# Nanobody substitutions against an HTH arsR-type protein

The target was a bacterial HTH arsR-type domain-containing protein.

Target sequence: MHAFDVLGDPVRRRILELIADDEKTSGAVSDVIRAEFGISQPAVSQHLKVLRENGFATVRIDGARRLYAVETEPLRDIDAWLGQFRRFWTPRLDALATEIARGRREKRLSGEDKTDPKQGSDR

Starting nanobody, numbered sequentially along the chain: QVQLVESGGGLVQAGGSLRLSCAASGFTVSTYVMAWYRQAPGKEREWVAAITLYTGETKYADSVKGRFTISRDNAKNTVYLQMNSLKPEDTAVYYCYVYIGEQYWGQGTQVTVSA

The two are predicted to dock like this:
Amino acid sequence: MHAFDVLGDPVRRRILELIADDEKTSGAVSDVIRAEFGISQPAVSQHLKVLRENGFATVRIDGARRLYAVETEPLRDIDAWLGQFRRFWTPRLDALATEIARGRREKRLSGEDKTDPKQGSDR
Amino acid sequence: QVQLVESGGGLVQAGGSLRLSCAASGFTVSTYVMAWYRQAPGKEREWVAAITLYTGETKYADSVKGRFTISRDNAKNTVYLQMNSLKPEDTAVYYCYVYIGEQYWGQGTQVTVSA
Repeated sequence: MHAFDVLGDPVRRRILELIADDEKTSGAVSDVIRAEFGISQPAVSQHLKVLRENGFATVRIDGARRLYAVETEPLRDIDAWLGQFRRFWTPRLDALATEIARGRREKRLSGEDKTDPKQGSDR
Repeated sequence: QVQLVESGGGLVQAGGSLRLSCAASGFTVSTYVMAWYRQAPGKEREWVAAITLYTGETKYADSVKGRFTISRDNAKNTVYLQMNSLKPEDTAVYYCYVYIGEQYWGQGTQVTVSA
């Protein structure tokens, strides 16, 4: 299933937010999701399965508990895809990137380097 | 401090309409799932509708689909429940709900639909 198909479901996006900072048991996730969306326990379990099988979440067995945590790699792929559009709302970062590229060409011609880019951009 | 204050309830004849408001403070409504519940006398609280964070997708209980609409106004930090074609069985106290590390409920607003 494509990453955008997985994240196209608002319940699955909400599950990832709930586990973003800390692992949570399947029960803790289920309790919140059922309360927020009014869906059944089997429906929540199916969403957790889709997230796990498509690499968006990992599960760790701790005794009788199943602990879910977010897997960041597919999210970074989506963020990278969004990077090609950032010029529409981050003109300063685009202008800075252009200036750095111009500085690299000037350095090759003149021996001076201006390649110290700003670290705030999330490509 | 997270607070939810419902308003807009009242007495209405069957077939009529009401719009409930849930004014939120202490958080931004667009960054959490916001939901409406209702509780009729002698019954458990029943989930009615929800609106998702950021993109604002909506979901409804089967009993209210096509009659009720949840929405939000981010500038007013307020969630609404537009209730049309009201029926006596919609009579209940309506509650606004959010989860932010723990559950938060408003105090509720009474809706009474007379035959």

All structures and binding effects below came from computation, not from experiment.

## Round 1: Y32D/Y99M

The binder's Y32, in CDR1, only grazed target R14, while Y99, in CDR3, rested against target L18 and V32. Following Y32D/Y99M, the target was predicted to be bound far worse than by the starting design, which remained the current lead.

The variant could not be placed reliably on the target. Methionine is hydrophobic but lacks a broad, rigid ring, which may have mattered against those two aliphatic side chains. The new charge at position 32 could also have contributed.

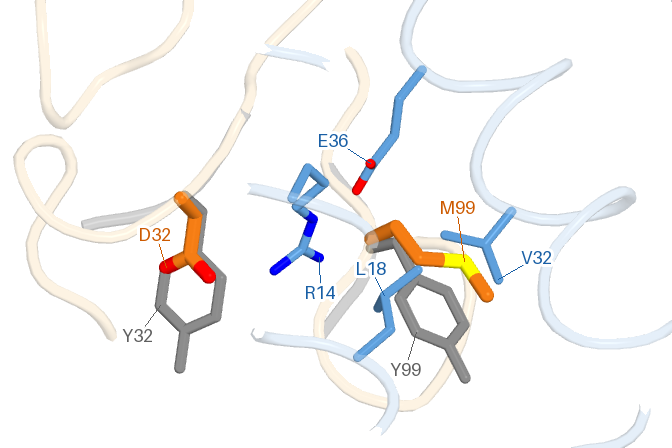
Y32D/Y99M overlaid on the starting pose near target R14, L18, V32 and E36, with old side chains gray, new ones orange and target residues blue. These views use one predicted model apiece and draw its polar contacts as dashes; the text counts only contacts that most of the models share.

## Round 2: V33E/T55E

Binder V33, in CDR1, touched target R14, E36 and F37, and T55, in CDR2, hydrogen-bonded to target R13. The predicted change in binding for V33E/T55E was a large decrease.

No dependable binding arrangement emerged. Although both glutamates were introduced near target arginines, position 33 also faced E36 and F37, where a carboxylate would probably meet repulsion and partial burial.

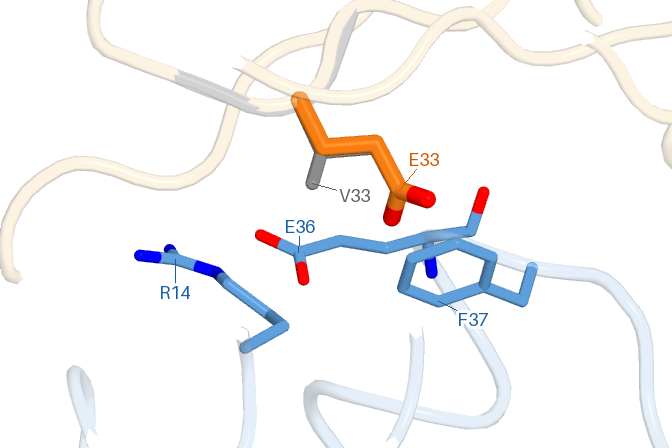
V33E overlaid on the starting pose beside target R14, E36 and F37.

## Round 3: A50I/Y54L

Both substitutions lay in CDR2, where A50 brushed target E36 and Y54 had no consistent partner. The A50I/Y54L variant was predicted to bind much less tightly than the current lead.

Its position on the target was uncertain. Isoleucine may have been too bulky for the space around alanine, though an indirect effect of Y54L on the loop could not be excluded.

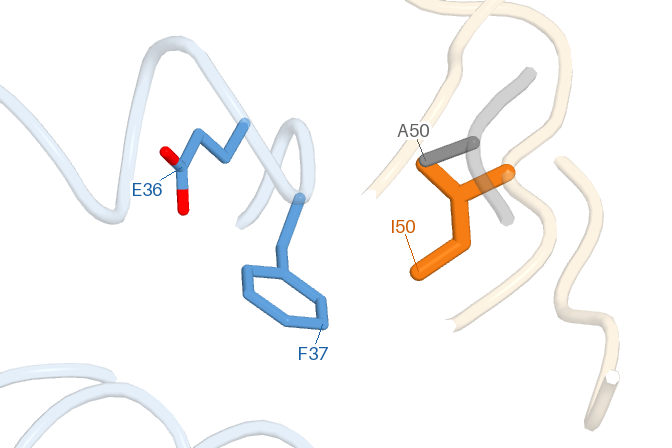
A50I beside target E36 and F37.

## Round 4: T52I/Y99L

In CDR2, binder T52 lay against target P10 and F37, while Y99 covered target L18 and V32. Modelling of T52I/Y99L gave severely impaired binding.

I52 kept both of threonine's partners, but L99 reached only V32, and the binder's L53 lost its contact with target E17. Leucine seemed too short to span the patch that tyrosine had covered, although T52I may have shared in the loss.

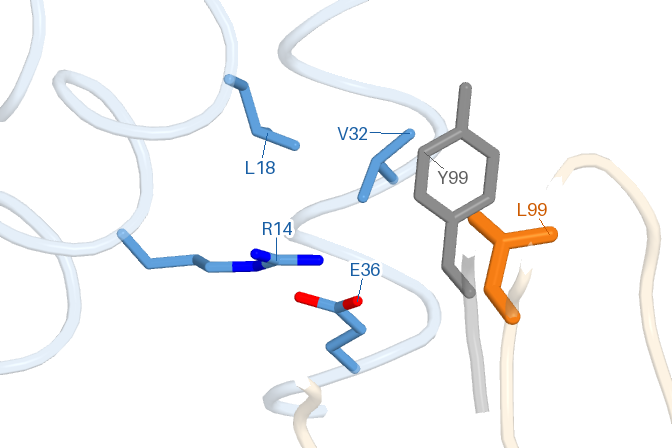
Y99L among target R14, L18, V32 and E36.

## Round 5: A50L/L53I

Binder A50 made slight contact with target E36, and L53, also in CDR2, leaned on target E17. After A50L/L53I, the target was expected to be held far more weakly than by the current lead.

The complex was too uncertain to assign contacts. A second large side chain at position 50 had now accompanied a loss, consistent with limited room there. Isoleucine's branch near the backbone might also have disturbed the loop at position 53.

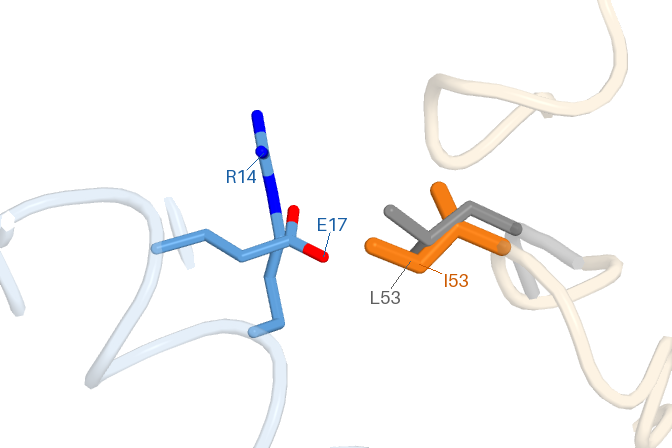
L53I overlaid on the starting pose near target R14 and E17.

## Round 6: T52G/Y99Q

These substitutions removed the T52 side chain from beside target P10 and F37 and replaced the Y99 ring against target L18 and V32. For T52G/Y99Q, computed binding fell steeply.

No well-defined complex was obtained. Glycine tends to loosen a loop, and glutamine offers a polar amide to a hydrophobic patch, so either could have weakened the fit.

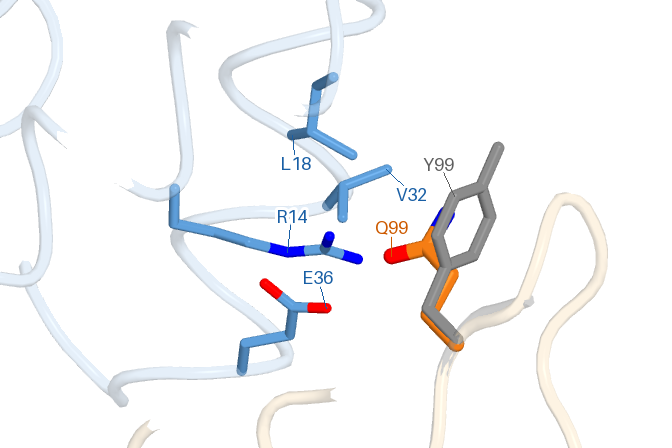
Y99Q overlaid on the starting pose near target R14, L18, V32 and E36.

## Round 7: Y54N/Y99D

Binder Y54 had no regular contact with the target, whereas Y99 met L18 and V32. The Y54N/Y99D variant was modelled as binding far less tightly than the current lead.

Its placement was unresolved. Aspartate is short and costly to remove from water, making it the likelier cause, though the two substitutions were not separated.

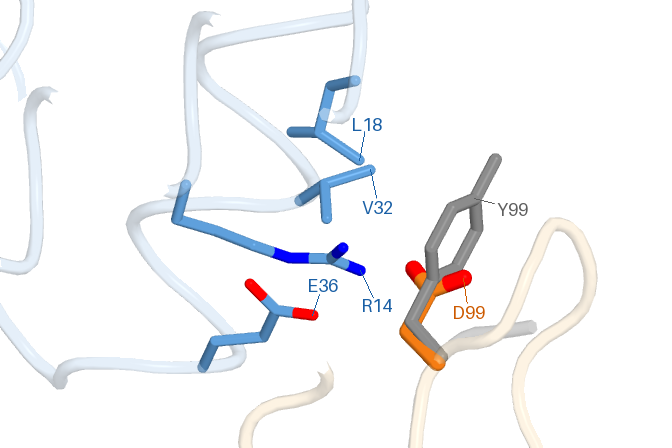
Y99D overlaid on the starting pose near target R14, L18, V32 and E36.

## Round 8: T52Q/L53R

Binder T52 touched target P10 and F37, and its neighbor L53 lay against the acidic target residue E17. The prediction for T52Q/L53R was improved binding, and this variant became the current lead.

Q52 stayed against F37 and hydrogen-bonded to the backbone of target E36. R53 formed a salt bridge with E17, despite lying near the like charge of target R14. The pose shifted as well: the hydrogen bond to the target's A35 backbone passed from framework residue Y37 to W47, which also settled against A35, and binder V33 lost R14 and F37. The longer polar side chains plausibly added specific bonds where there had been simple packing, but the gain belonged to the pair.

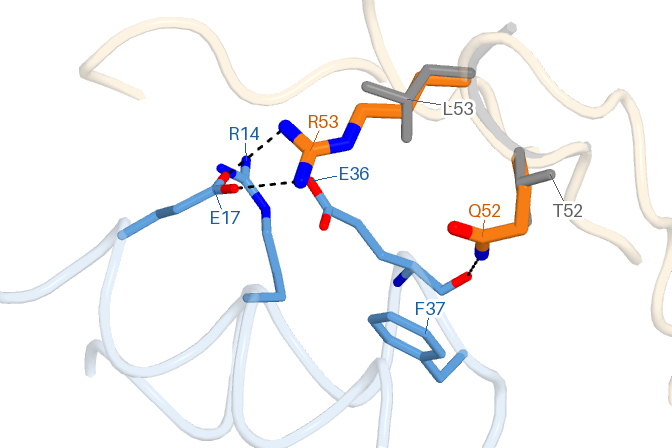
T52Q/L53R with target R14, E17, E36 and F37, the old binder overlaid on the new pose.

## Round 9: V33I/Y97Q

In the new lead, binder V33 touched target E36, and Y97, in CDR3, sat against target A35. Following V33I/Y97Q, the target was predicted to be bound far worse than by the current lead.

The variant found no trustworthy orientation. Glutamine removed a flat surface suited to covering a small helical residue such as A35, and isoleucine may have crowded E36.

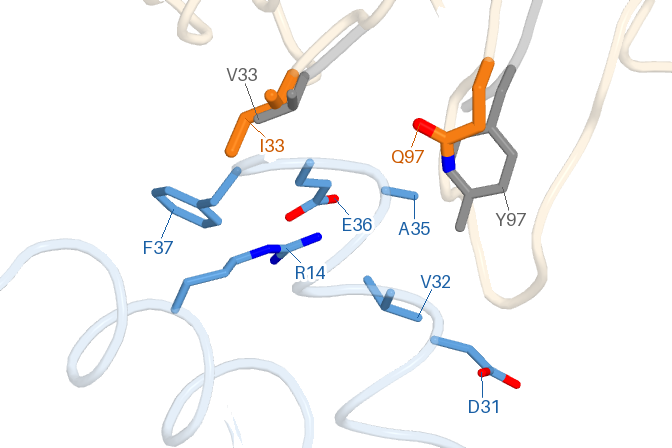
V33I/Y97Q near target R14, D31, V32, A35, E36 and F37.

## Round 10: R53N/Y99N

Binder R53 paired with target E17 close to R14, and Y99 still covered target L18 and V32. The expected change in binding for R53N/Y99N was a large decrease.

No reliable contacts could be read. Asparagine has neither the charge for the salt bridge nor the surface for the hydrophobic patch, so both interactions were probably compromised.

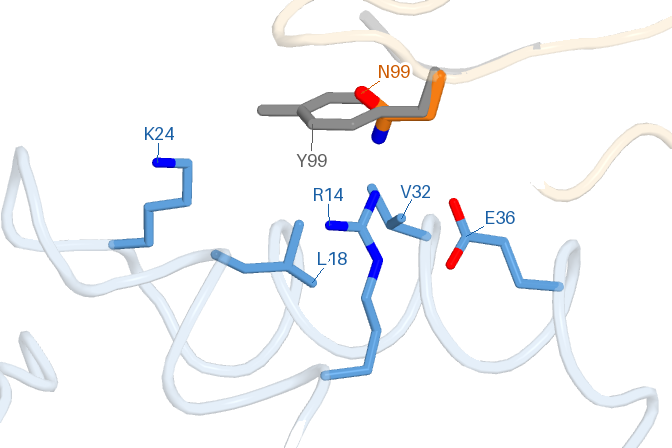
Y99N overlaid on the lead's pose near target R14, L18, K24, V32 and E36.

## Round 11: R53L/Y97W

R53, the partner of target E17, reverted to leucine, and Y97, against target A35, became tryptophan. The R53L/Y97W variant was predicted to bind much less tightly than the current lead.

The modelled complex was poorly determined. Leucine could not supply the salt bridge, and the larger ring either failed to compensate or added a problem of its own.

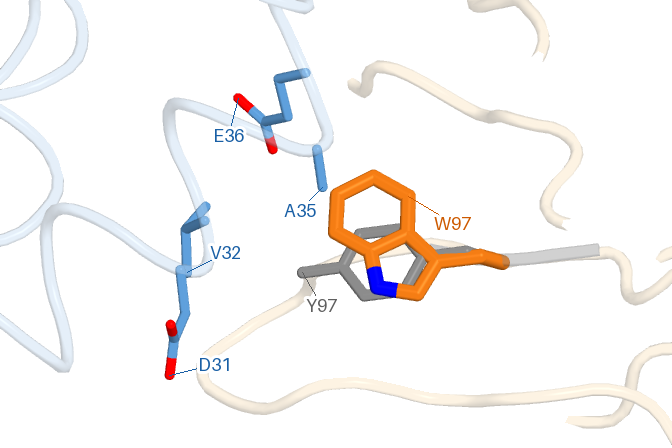
Y97W overlaid on the lead's pose near target D31, V32, A35 and E36.

## Round 12: Y99L/Q103N

Within CDR3, Y99 contacted target L18 and V32, while Q103 only skimmed target D31. Modelling of Y99L/Q103N gave strongly impaired binding.

The binder had no convincing placement. Leucine at position 99 had now fared badly with two different companions, which pointed more toward the missing ring than toward the shortened, peripheral Q103.

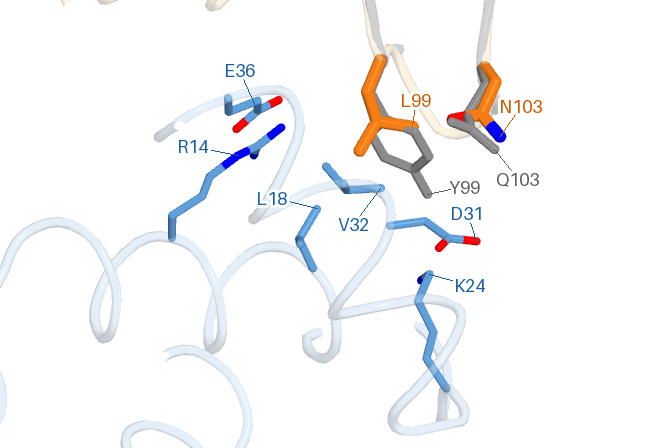
Y99L/Q103N overlaid on the lead's pose near target R14, L18, K24, D31, V32 and E36.

## Round 13: V33T/K59R

Binder V33 lay against target E36, and K59, in CDR2, against target F37. With V33T/K59R, the target was predicted to be bound better than by the current lead, and the variant took its place.

T33 retained the E36 contact. R59 kept F37 and added a hydrogen bond to its backbone, at the end of a target helix. Carbonyls at a helix end often lack partners, so arginine's branched donor group probably suited the spot. Threonine, a polar match for valine's shape, may also have been more comfortable beside glutamate. Neither was tested alone.

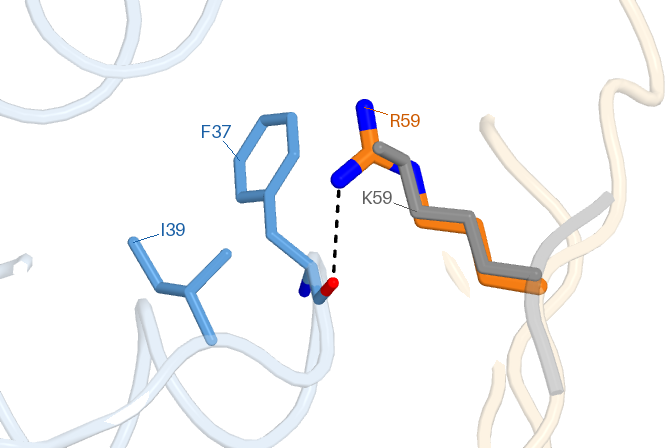
K59R beside target F37 and I39.

## Round 14: T33V/R53L

Both positions returned to their starting residues, replacing T33 against target E36 and R53 against target E17. For T33V/R53L, the computed change in binding was a steep drop.

V33 still touched E36, but L53 had no lasting partner. Binder Q52 lost its E36 hydrogen bond and its F37 contact, and R59 lost its hydrogen bond to F37. This suggested that the R53 salt bridge helped hold all of CDR2 in position, although T33V may have contributed.

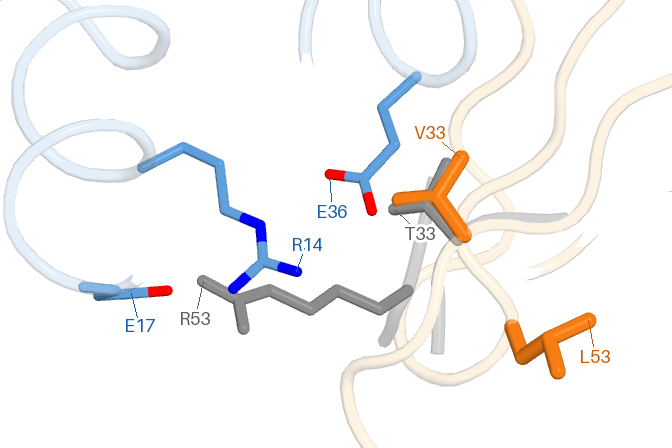
T33V/R53L near target R14, E17 and E36.

## Round 15: Y97W/Y99E

Both CDR3 tyrosines were replaced, Y97 against target A35 and Y99 against target L18 and V32. The Y97W/Y99E variant was expected to bind far less tightly than the current lead.

W97 spread across target V32, A35 and E36. E99 kept V32 and formed a salt bridge with target R14, but it lost L18 and sat near the negative charge of E36. The new contacts apparently did not repay that repulsion and the lost hydrophobic cover.

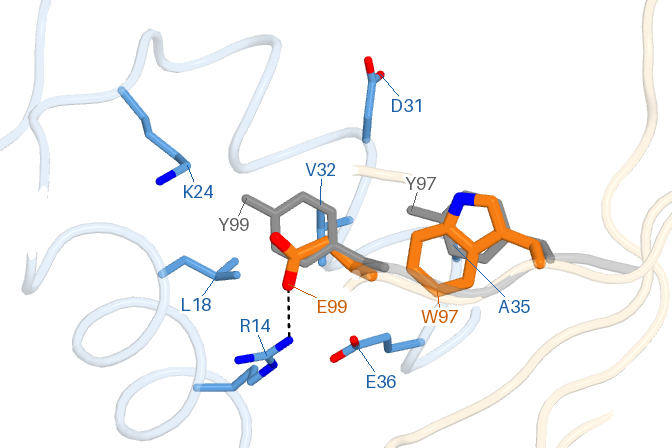
Y97W/Y99E among target R14, L18, K24, D31, V32, A35 and E36.

## Round 16: R59Q/Y97H

Binder R59 lay against target F37 and bonded to its backbone, while Y97 covered target A35. The prediction for R59Q/Y97H was greatly impaired binding.

The variant's orientation remained doubtful. Glutamine may have been too short to reach the backbone, and histidine offered A35 a smaller, more polar ring.

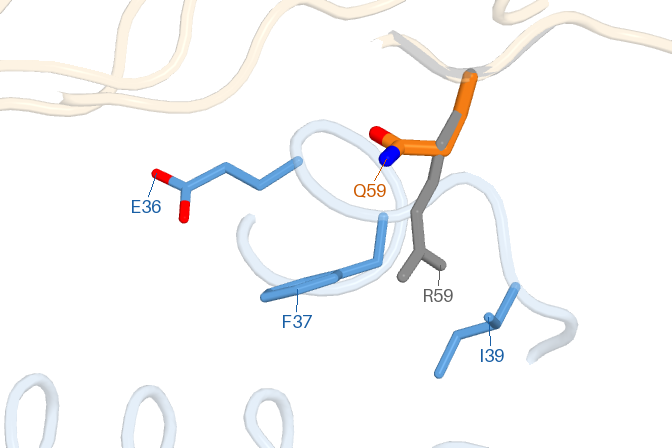
R59Q overlaid on the lead's pose near target E36, F37 and I39.

## Round 17: R53K/Y97W

R53 formed the salt bridge to target E17, and Y97 rested on target A35. Following R53K/Y97W, the target was predicted to be bound far worse than by the current lead.

K53 held no consistent contact despite its charge, and W97 touched V32 and A35. The binder's framework rearranged on the target: Y37 hydrogen-bonded to the D31 backbone, R45 formed a salt bridge with D31, and W47 met R34. Meanwhile Y37 left A35, W47 lost its A35 hydrogen bond, and Q52 left F37. Lysine may have lacked arginine's reach, or tryptophan may have pushed the binder out of register.

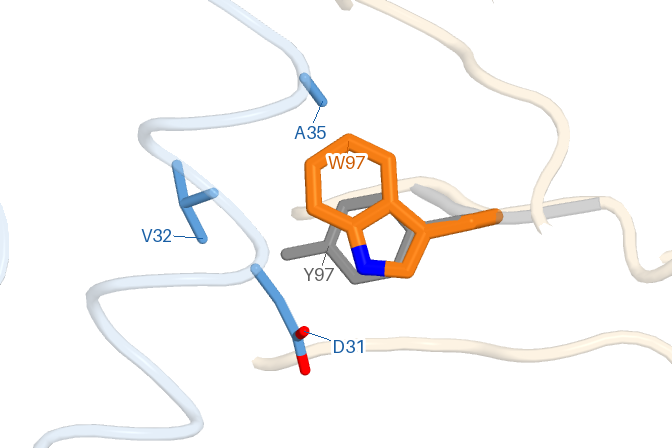
Y97W near target D31, V32 and A35, the old binder overlaid on the new pose.

## Round 18: T33S/Y99E

Binder T33 touched target E36, and Y99 lay over target L18 and V32. The predicted change in binding for T33S/Y99E was a large decrease.

This time no credible complex was found to show an E99 salt bridge. Charge at the hydrophobic patch was again a likely liability, and serine also gave up threonine's methyl group.

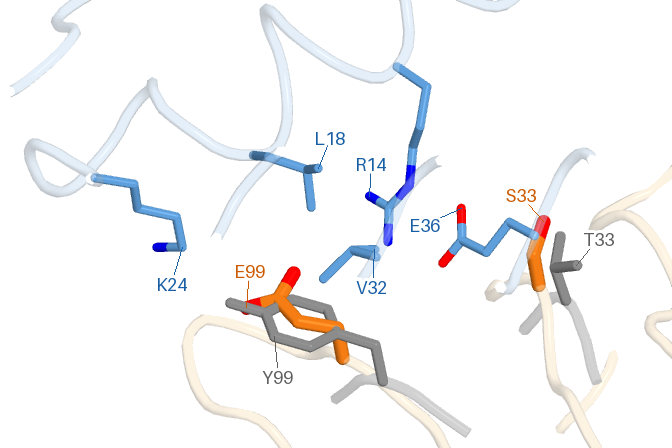
T33S/Y99E near target R14, L18, K24, V32 and E36.

## Round 19: R59K/Y99R

R59, bonded to the backbone of target F37, reverted to lysine, and Y99, against target L18 and V32, became arginine. The R59K/Y99R variant was computed to bind much less tightly than the current lead.

Its binding mode could not be established. Lysine had been tolerated in earlier leads, so suspicion fell mainly on R99, which would bring a positive charge to a hydrophobic patch near target R14.

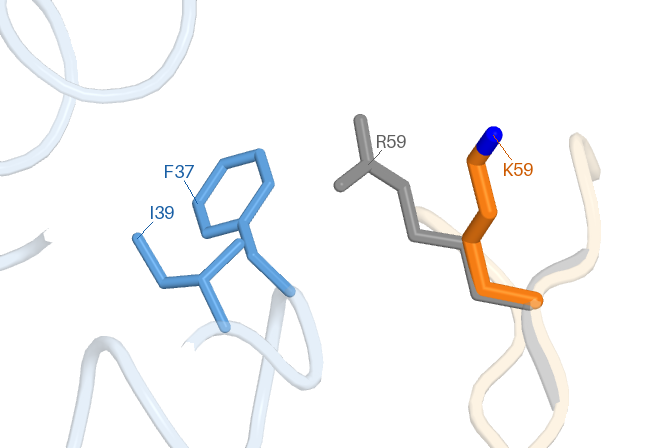
R59K overlaid on the lead's pose beside target F37 and I39.

## The best design and what the target favored

The best design was the round 13 lead, carrying V33T/T52Q/L53R/K59R. It was predicted to bind far better than the starting nanobody, with a confidently modelled interface.

Final sequence: QVQLVESGGGLVQAGGSLRLSCAASGFTVSTYTMAWYRQAPGKEREWVAAIQRYTGETRYADSVKGRFTISRDNAKNTVYLQMNSLKPEDTAVYYCYVYIGEQYWGQGTQVTVSA

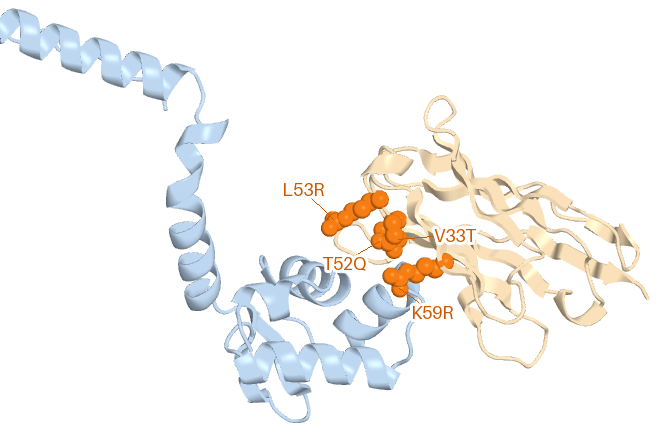
The whole final complex, with the target pale blue, the binder pale orange and the side chains that differ from the start as orange spheres.

The predictions favored long polar side chains in CDR2: R53 for a salt bridge with target E17, and Q52 and R59 for hydrogen bonds to the backbone of target E36 and F37. They also favored aromatic cover of the same helical surface, with binder Y99 against target L18 and V32, and binder Y97, Y37 and W47 around target A35. W47 additionally bonded to the A35 backbone and touched G38. At position 33, a compact threonine suited the space beside target E36.

Because substitutions always came in pairs, the individual preferences remained inferences. The predictions argued against replacing either CDR3 tyrosine, even with tryptophan at 97, and against exchanging R53 for a neutral residue or lysine. They also disfavored bulk at position 50 and acidic side chains at 33 or 99, close to target E36.